Designing a nanobody against a DUF3077 domain-containing protein

This site poses a problem of mixed chemistry. Its helical surface combines hydrophobic side chains with a histidine and residues of both charges, so a binder must cover the nonpolar patch while giving nearby polar groups suitable partners. The target is a DUF3077 domain-containing protein from Gammaproteobacteria, and the binder is a nanobody. All structures here are computed, and every effect on binding is a prediction drawn from them, not a measurement.

Target sequence: MALFAVQGDVPFEQAFSELSVMLGCIRHLTTEAEMENDRQAGSAARILSGLAKALIDDMELGLRKALVSHK

Starting nanobody: QVQLQESGGGLEQPGGSLRLSCATSGVDLNRNLVGWYRQAPGKQRELVATFVGASIKIYADFVEGRFTISRDNAKNTVYLQMNGLRPEDTAVYYCHAGLLDRRDDSFSSYWGQGTQVTVSS

Predicted structure:
């Protein structure tokens, strides 16, 4: 999934905002899993955390590419 | 304030279809957790499907590709298309919004009144 354009600072601002939303939702889902014994919320949190990890890894690759291009 | 109103439930035969709607107000669909839970008699309420922010969709494992969550941002409405209905899908389906406060990291859950889905042979 190529949600990011590797150019300048604009894509990173959008990516940071999306990551912030994802982490907040993970916190909500884990709270529901713990407090309400909702197994499906726990599974959703696990899935979402994997997506968040993929997003930040893509951001890291984009940053390295931008820095190399700026030499 | 936050308001959630479900509609579209009803009685169906196994294999049938229903489309649930949730009209929302006071919720930014692009920045919050908004979706569907269900509760069958004598069971705990459980997540069915939800949007996470702008584009991420997550489904419970029991959905098995039969349900599709979607939304219309211009109408502030979230939908659940339910196909291949089974008797075990019989439940009250609730629209849920989990709102994030970006500054103080607090959460609030909001629930609609629910819409009954009954699947009988």
């Amino acid at each position: 999934m190529a949600l990011f354009a590797v150019q300048g600072d604009v894509p990173f601002e959008q990516a940071f905002s999306e990551l912030s939303v994802m982490l907040g939702c993970i916190r909500h889902l884990t709270t529901e899993a713990e407090m309400e014994n909702d197994r499906q919320a726990g599974s959703a949190a696990r899935i979402l955390s994997g997506l968040a990890k993929a997003l930040i890894d893509d951001m890291e690759l984009g940053l390295r590419k931008a820095l190399v291009s700026h030499k | 304030q936050v308001q959630l109103q479900e509609s579209g439930g009803g009685l169906e035969q196994p294999g049938g279809s229903l489309r649930l709607s949730c009209a929302t107000s006071g919720v930014d669909l692009n920045r919050n957790l908004v979706g569907w839970y269900r509760q069958a008699p004598g069971k705990q309420r459980e997540l069915v499907a939800t949007f996470v922010g702008a584009s991420i969709k997550i489904y419970a494992d029991f959905v098995e590709g039969r349900f599709t969550i979607s939304r219309d941002n211009a109408k502030n409405t979230v939908y659940l298309q339910m196909n291949g209905l089974r008797p075990e899908d019989t439940a009250v389906y609730y629209c849920h919004a989990g709102l994030l406060d970006r500054r103080d990291d607090s959460f609030s859950s909001y629930w609609g009144q629910g819409t009954q889905v009954t699947v009988s042979s």

Numbering is sequential along each chain and follows no antibody scheme. Initially, the binder's three variable loops (CDR1 to CDR3) cover the target from Val21 to Leu29 and around Leu48, while its framework meets target Glu32 and Asp38 to Gln40. Each round mutates the best binder so far, called the parent sequence.

Round 1. Arginine 31 to lysine, leucine 100 to isoleucine and arginine 102 to leucine give a binder predicted to bind far more weakly than the parent sequence. Leu100 originally rests against target Val21 and Gly24, Arg31 grazes target Ser17 and Val21, and Arg102 has no stable partner. The variant cannot be placed reliably, and no single mutation can be blamed.

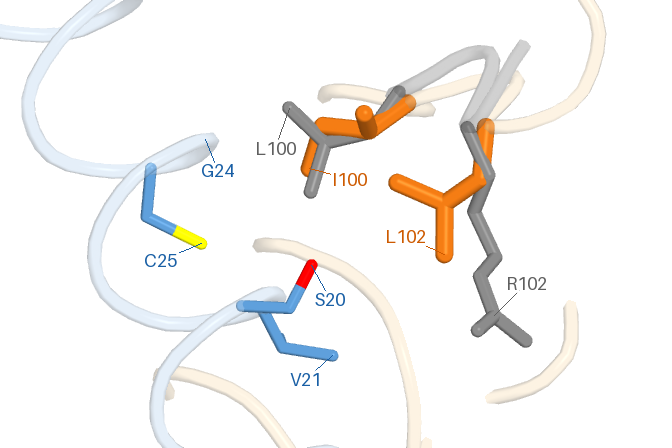
Leucine 100 to isoleucine and arginine 102 to leucine near target Val21 and Gly24, with old side chains gray, new ones orange and target residues blue. The close-ups each come from a single predicted structure, whose polar contacts are dashed; the text goes by what most predictions agree on, which may be fewer bonds.

Round 2. Isoleucine 58 to tyrosine greatly weakens predicted binding. In the parent sequence, this CDR2 residue lies against target Ala44 and Leu48. The variant has no dependable bound structure, but a large ring with a polar hydroxyl plausibly fits poorly on this aliphatic surface.

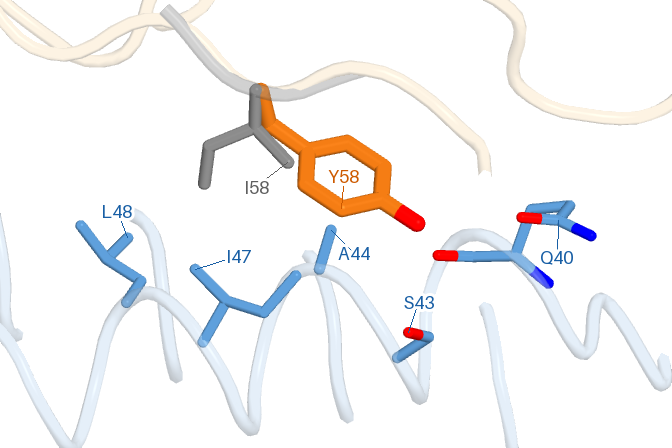
Isoleucine 58 to tyrosine, overlaid on the parent's pose, near target Ala44 and Leu48.

Round 3. When valine 52 to aspartate and phenylalanine 107 to leucine are introduced, the modeled complex is much weaker. Val52 contacts target Cys25 and Leu48, while Phe107 covers target Gly24, Arg27 and His28. No clear binding geometry emerges. Either burying a carboxylate or losing the aromatic ring could be responsible.

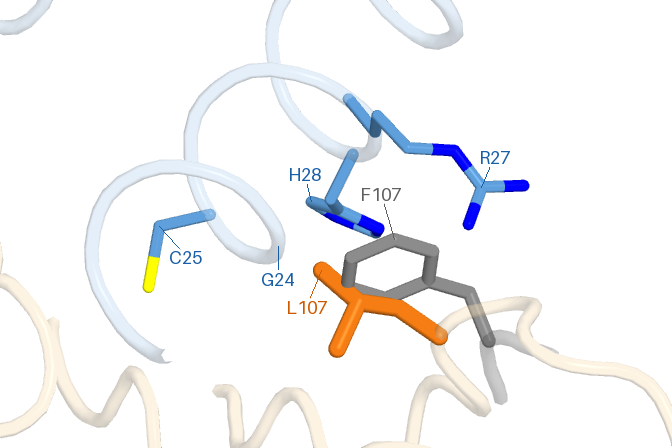
Phenylalanine 107 to leucine beside target Gly24, Arg27 and His28.

Round 4. With aspartate 28 to isoleucine and arginine 102 to threonine, the target is expected to find the binder a looser partner. Neither original residue touches the target consistently, and the variant's placement is uncertain, so the contacts do not explain the loss.

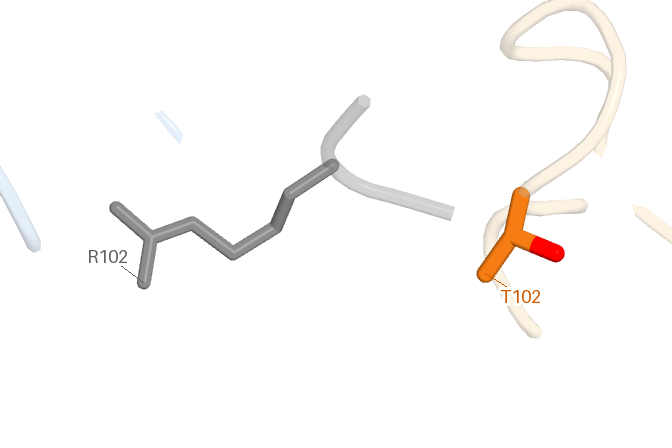
Arginine 102 to threonine, overlaid on the parent's pose, with no target residue close enough to draw.

Round 5. Predicted affinity after leucine 33 to valine, isoleucine 56 to proline and serine 109 to threonine is sharply reduced. Leu33 spans target Cys25, His28 and Leu29, Ile56 meets target Met22 and Leu48, and Ser109 hydrogen-bonds to target His28. The new complex is poorly defined. Valine may fall short or proline may distort CDR2, but their effects cannot be separated.

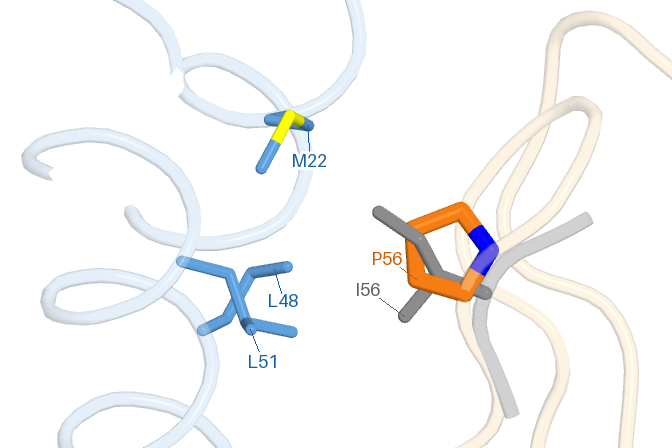
Isoleucine 56 to proline, overlaid on the parent's pose, near target Met22, Leu48 and Leu51.

Round 6. If the binder takes on valine 52 to alanine, its engagement with the target is predicted to be enhanced. Alanine keeps valine's contacts with target Cys25 and Leu48. This suggests that space is limited and a lone methyl group lets CDR2 settle more comfortably. The variant becomes the parent sequence.

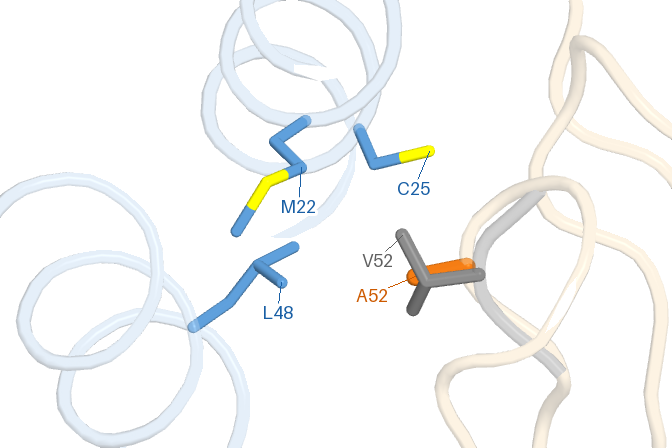
Valine 52 to alanine beside target Met22, Cys25 and Leu48.

Round 7. The variant with leucine 33 to phenylalanine and leucine 99 to glutamine is computed to bind far more weakly than the parent sequence. Leu33 sits centrally on target Cys25, His28 and Leu29, whereas Leu99 only brushes that histidine. Crowding by the ring is a reasonable guess, but no reliable structure confirms it, and glutamine may contribute.

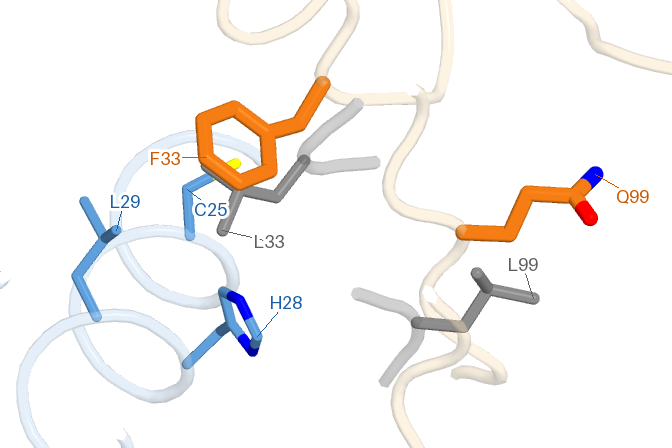
Leucine 33 to phenylalanine and leucine 99 to glutamine near target Cys25, His28 and Leu29.

Round 8. Together, arginine 31 to asparagine, alanine 52 to valine and phenylalanine 107 to tyrosine severely weaken predicted binding. In the current parent, Arg31 hydrogen-bonds to target Ser17 and lies on target Val21, and Phe107 leans on target His28. Restoring valine undoes the gain of round 6, but the earlier Val52 binder had a defined interface and this one does not, so the other mutations probably matter too.

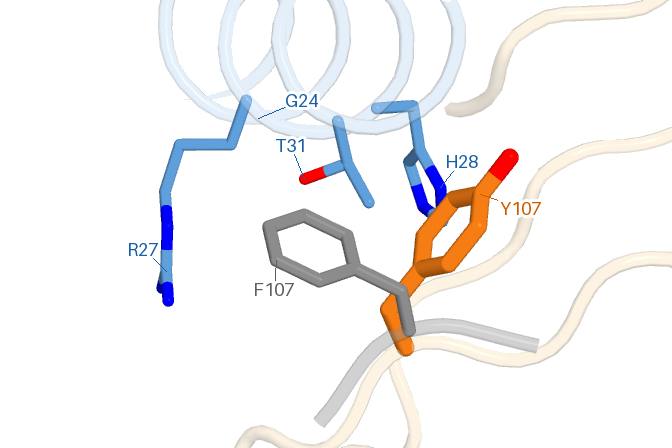
Phenylalanine 107 to tyrosine, overlaid on the parent's pose, near target Arg27, His28 and Thr31.

Round 9. When asparagine 32 to glutamine and glycine 98 to leucine are introduced, the predicted complex is far weaker. Asn32 only skims target Cys25, and Gly98 skims target His28. Both replacements are larger and may lack room, although the variant's position is too uncertain to show a clash.

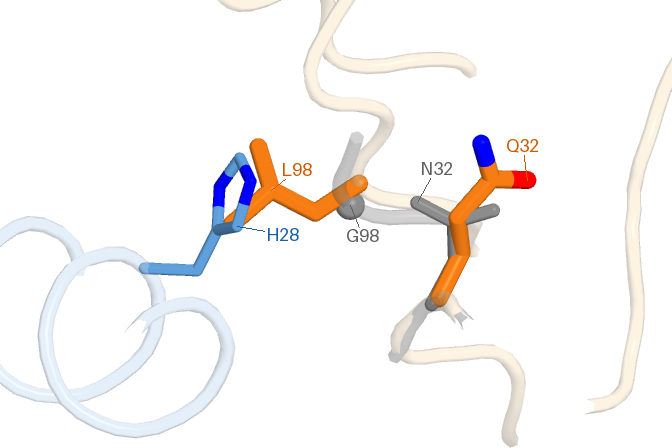
Glycine 98 to leucine and asparagine 32 to glutamine, overlaid on the parent's pose, with target His28.

Round 10. Given glycine 53 to aspartate and isoleucine 58 to leucine, the target is expected to find the binder a much looser partner. Gly53 lightly touches target Val21 and Cys25, an unpromising environment for a charge. Leucine preserves the hydrophobicity that Ile58 offers target Ala44 and Leu48 but changes its branching. No trustworthy structure distinguishes these possible costs.

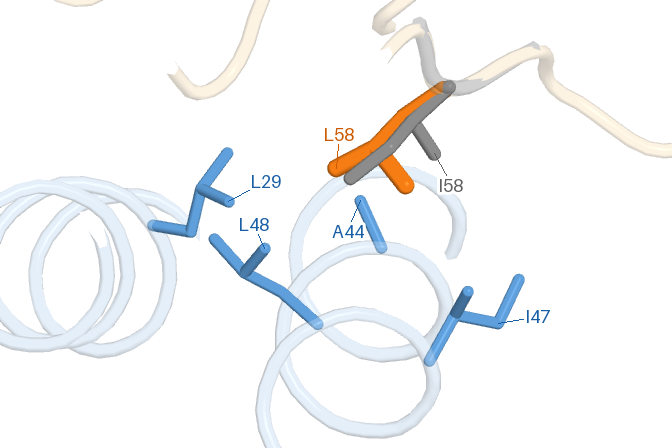
Isoleucine 58 to leucine, overlaid on the parent's pose, near target Ala44, Ile47 and Leu48.

Round 11. Computed affinity after isoleucine 58 to leucine, aspartate 105 to tryptophan and phenylalanine 107 to tryptophan is greatly reduced. The mutations remove the carboxylate that pairs with target Arg27, enlarge the ring against target His28 and again reshape position 58. The added bulk may be excessive, but the model settles on no convincing arrangement.

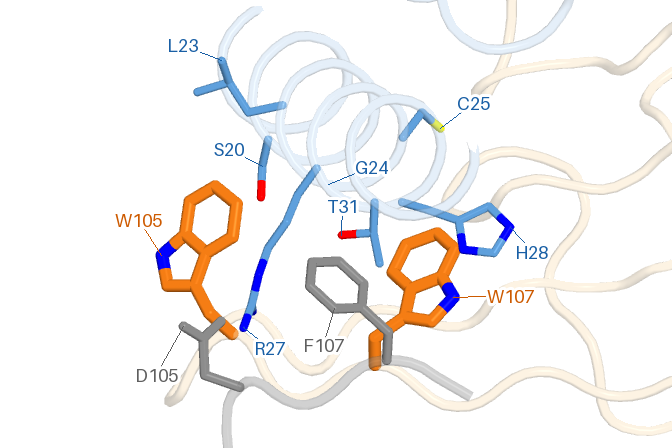
Phenylalanine 107 to tryptophan and aspartate 105 to tryptophan near target Gly24, Arg27 and His28.

Round 12. If the binder takes on arginine 31 to histidine, its predicted engagement is roughly preserved. Histidine retains the contact with target Val21 but gives up the hydrogen bond to target Ser17, which therefore appears dispensable. The parent sequence keeps arginine.

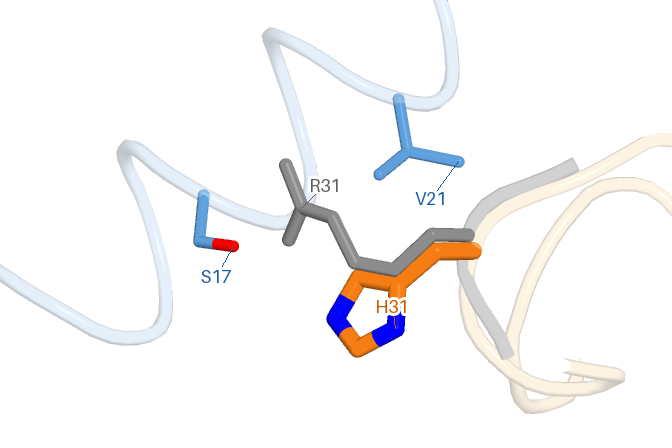
Arginine 31 to histidine beside target Ser17 and Val21.

Round 13. A binder carrying leucine 99 to phenylalanine, arginine 102 to leucine and aspartate 105 to serine is predicted to bind far more weakly than the parent sequence. Serine cannot reproduce the salt bridge from Asp105 to target Arg27, while the other two positions originally make little or no contact. With no credible bound structure, the cause remains open.

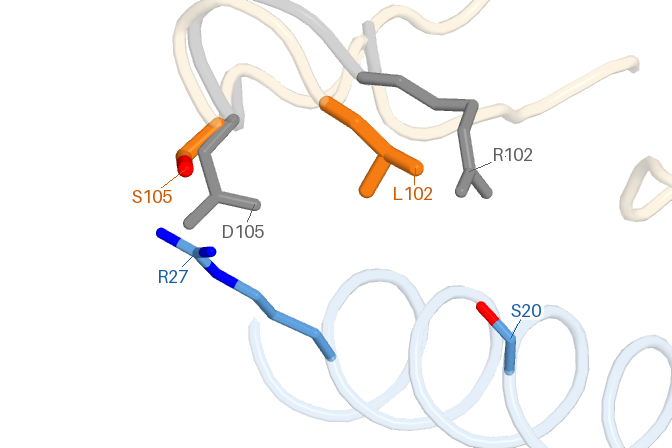
Aspartate 105 to serine and arginine 102 to leucine, with target Ser20 and Arg27.

Round 14. Alanine 54 to arginine, arginine 102 to leucine and aspartate 105 to glutamine markedly weaken predicted binding. Of the original residues, only Asp105 has a steady partner, target Arg27, and the variant is not confidently placed. Losing that charge pair may hurt, but every variant lacking Arg102 has also fared poorly, so an indirect effect on CDR3 is possible too.

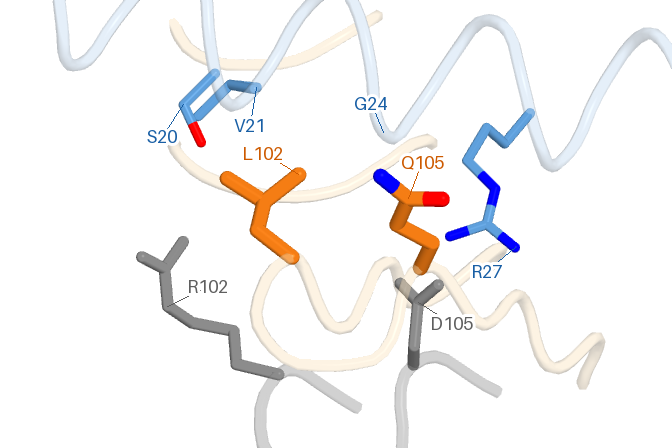
Aspartate 105 to glutamine and arginine 102 to leucine, overlaid on the parent's pose, with target Ser20, Val21 and Arg27.

Round 15. When glycine 53 to glutamine is introduced, the modeled complex is weaker. Glycine's faint contacts with target Val21 and Cys25 give way to packing against target Met22. Elsewhere, binder His96 gains packing and a hydrogen bond with target His28, and binder Phe107 reaches target Gly24. These gains do not explain the decline; perhaps the loop needs glycine's small size or backbone freedom.

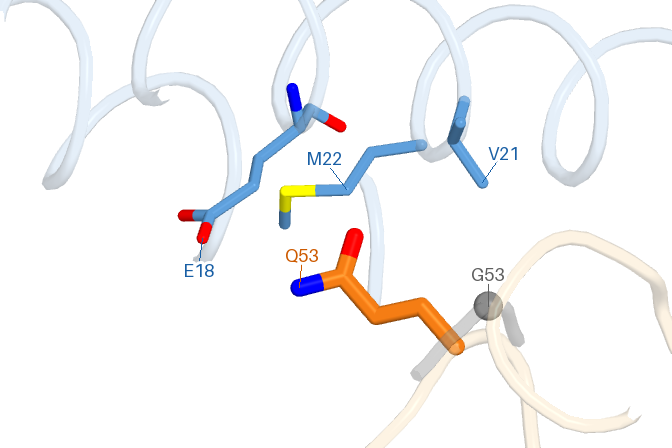
Glycine 53 to glutamine near target Glu18, Val21 and Met22.

Round 16. With arginine 31 to histidine, leucine 100 to valine and serine 106 to proline, the target is expected to find the binder a tighter partner. His31 stays on target Val21. Where Leu100 meets only target Gly24, the shorter valine also contacts Cys25 and His28, suggesting a closer approach to the helix. Pro106 newly grazes target Arg27 and His28 and may stiffen CDR3, while the Asp105 salt bridge disappears. Since His31 alone is neutral, the gain probably involves valine, proline or both. All three mutations enter the parent sequence.

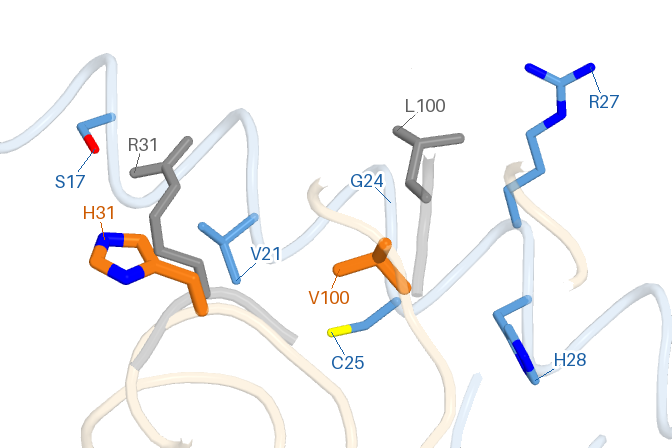
Leucine 100 to valine and arginine 31 to histidine near target Val21, Gly24, Cys25 and His28.

Round 17. Predicted affinity after alanine 54 to glycine, glycine 98 to serine and serine 108 to threonine is reduced. Ser98 turns a glancing contact with target His28 into packing and a hydrogen bond, and binder His96 also packs there. However, the backbone hydrogen bond from position 108 to His28 is lost, and position 54 still makes no steady contact. The exchange may be unfavorable, or Gly54 may loosen CDR2.

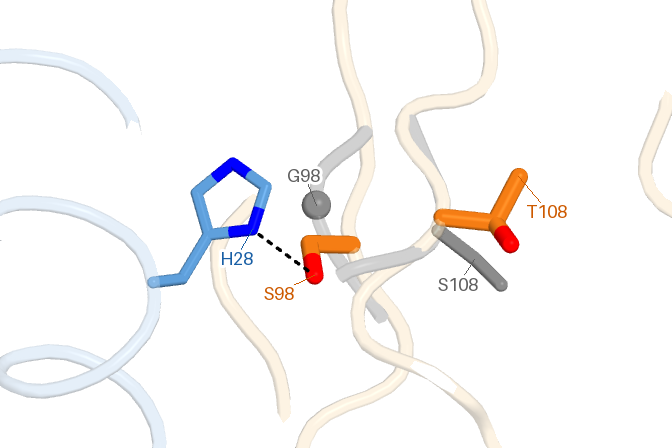
Glycine 98 to serine and serine 108 to threonine near target His28.

Round 18. If the binder takes on valine 34 to isoleucine and histidine 96 to lysine, its modeled engagement is enhanced. His96 only brushes target His28, whereas the long, positively charged lysine hydrogen-bonds to it and forms a salt bridge with target Glu32. This is the likelier source of the gain, although Ile34, which like valine has no steady target contact, could help internally. Both mutations are carried forward.

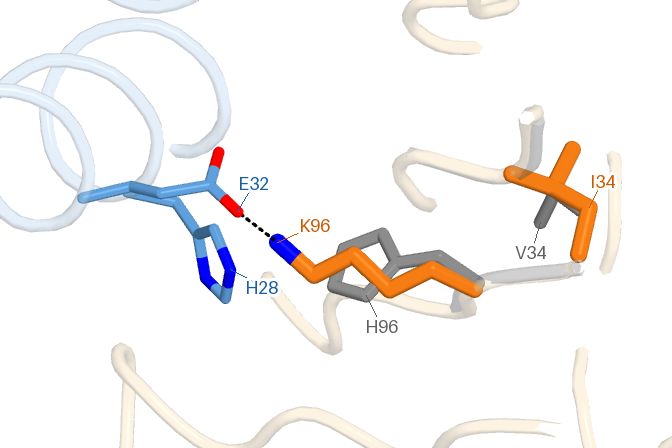
Histidine 96 to lysine and valine 34 to isoleucine, with target His28 and Glu32.

Round 19. The variant with leucine 33 to serine, phenylalanine 107 to glutamate and serine 109 to alanine is predicted to bind more weakly than the parent sequence. Ser33 keeps target Cys25 but loses His28 and Leu29. Glu107 only grazes target Thr31, where phenylalanine covers both Thr31 and Arg27, and Ala109 loses the hydrogen bond to target His28. Binder Tyr37 and Lys96 also lose hydrogen bonds, and Val100 leaves His28. New contacts from binder Leu47, Leu99 and Val100 apparently do not compensate.

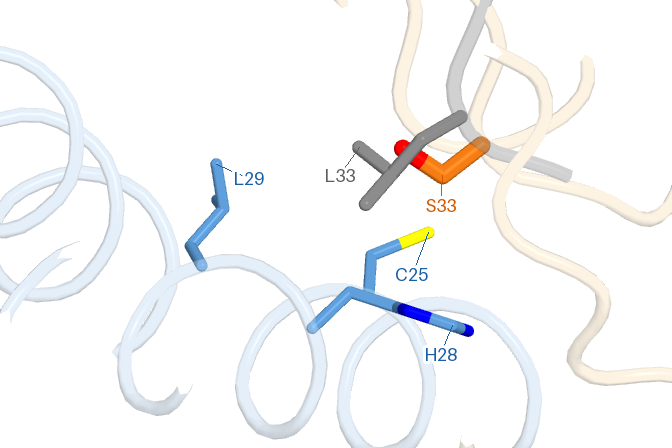
Leucine 33 to serine beside target Cys25, His28 and Leu29.

The best design is the product of round 18, carrying His31, Ile34, Ala52, Lys96, Val100 and Pro106. It has a confidently modeled interface and is predicted to bind far better than the starting nanobody.

Final sequence: QVQLQESGGGLEQPGGSLRLSCATSGVDLNHNLIGWYRQAPGKQRELVATFAGASIKIYADFVEGRFTISRDNAKNTVYLQMNGLRPEDTAVYYCKAGLVDRRDDPFSSYWGQGTQVTVSS

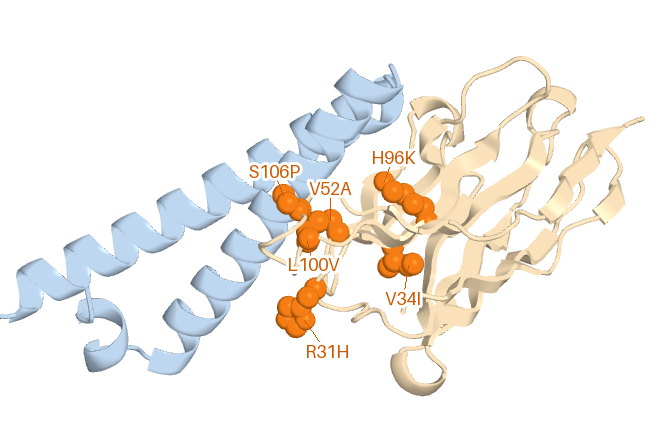
The final complex, with the target pale blue, the binder pale orange and side chains that differ from the start shown as orange spheres.

On the hydrophobic face of this target, the predictions favor closely fitted nonpolar side chains. Binder Leu33 covers target Cys25, His28 and Leu29, while binder Ala52, Ile56 and Ile58 gather around target Leu48. Compact residues suit position 52 and probably position 100, and binder Phe107 supplies a broad surface against target Arg27 and Thr31.

At the polar side, the predictions favor a long cationic side chain at binder position 96, reaching target His28 and Glu32, supported by hydrogen bonds from binder Ser109 and Tyr37, respectively. Binder Leu47, Ala60, Asp61 and Phe62 hold target Asp38 to Gln40, though they were never varied. The bonds to target Ser17 and the salt bridge to target Arg27 appear expendable.

The models argue against tyrosine at binder position 58 and glutamine in place of Gly53. Less certainly, because these mutations came in groups, they discourage charges against the hydrophobic patch, added bulk at position 98, and replacement of Leu33, Arg102 or Phe107.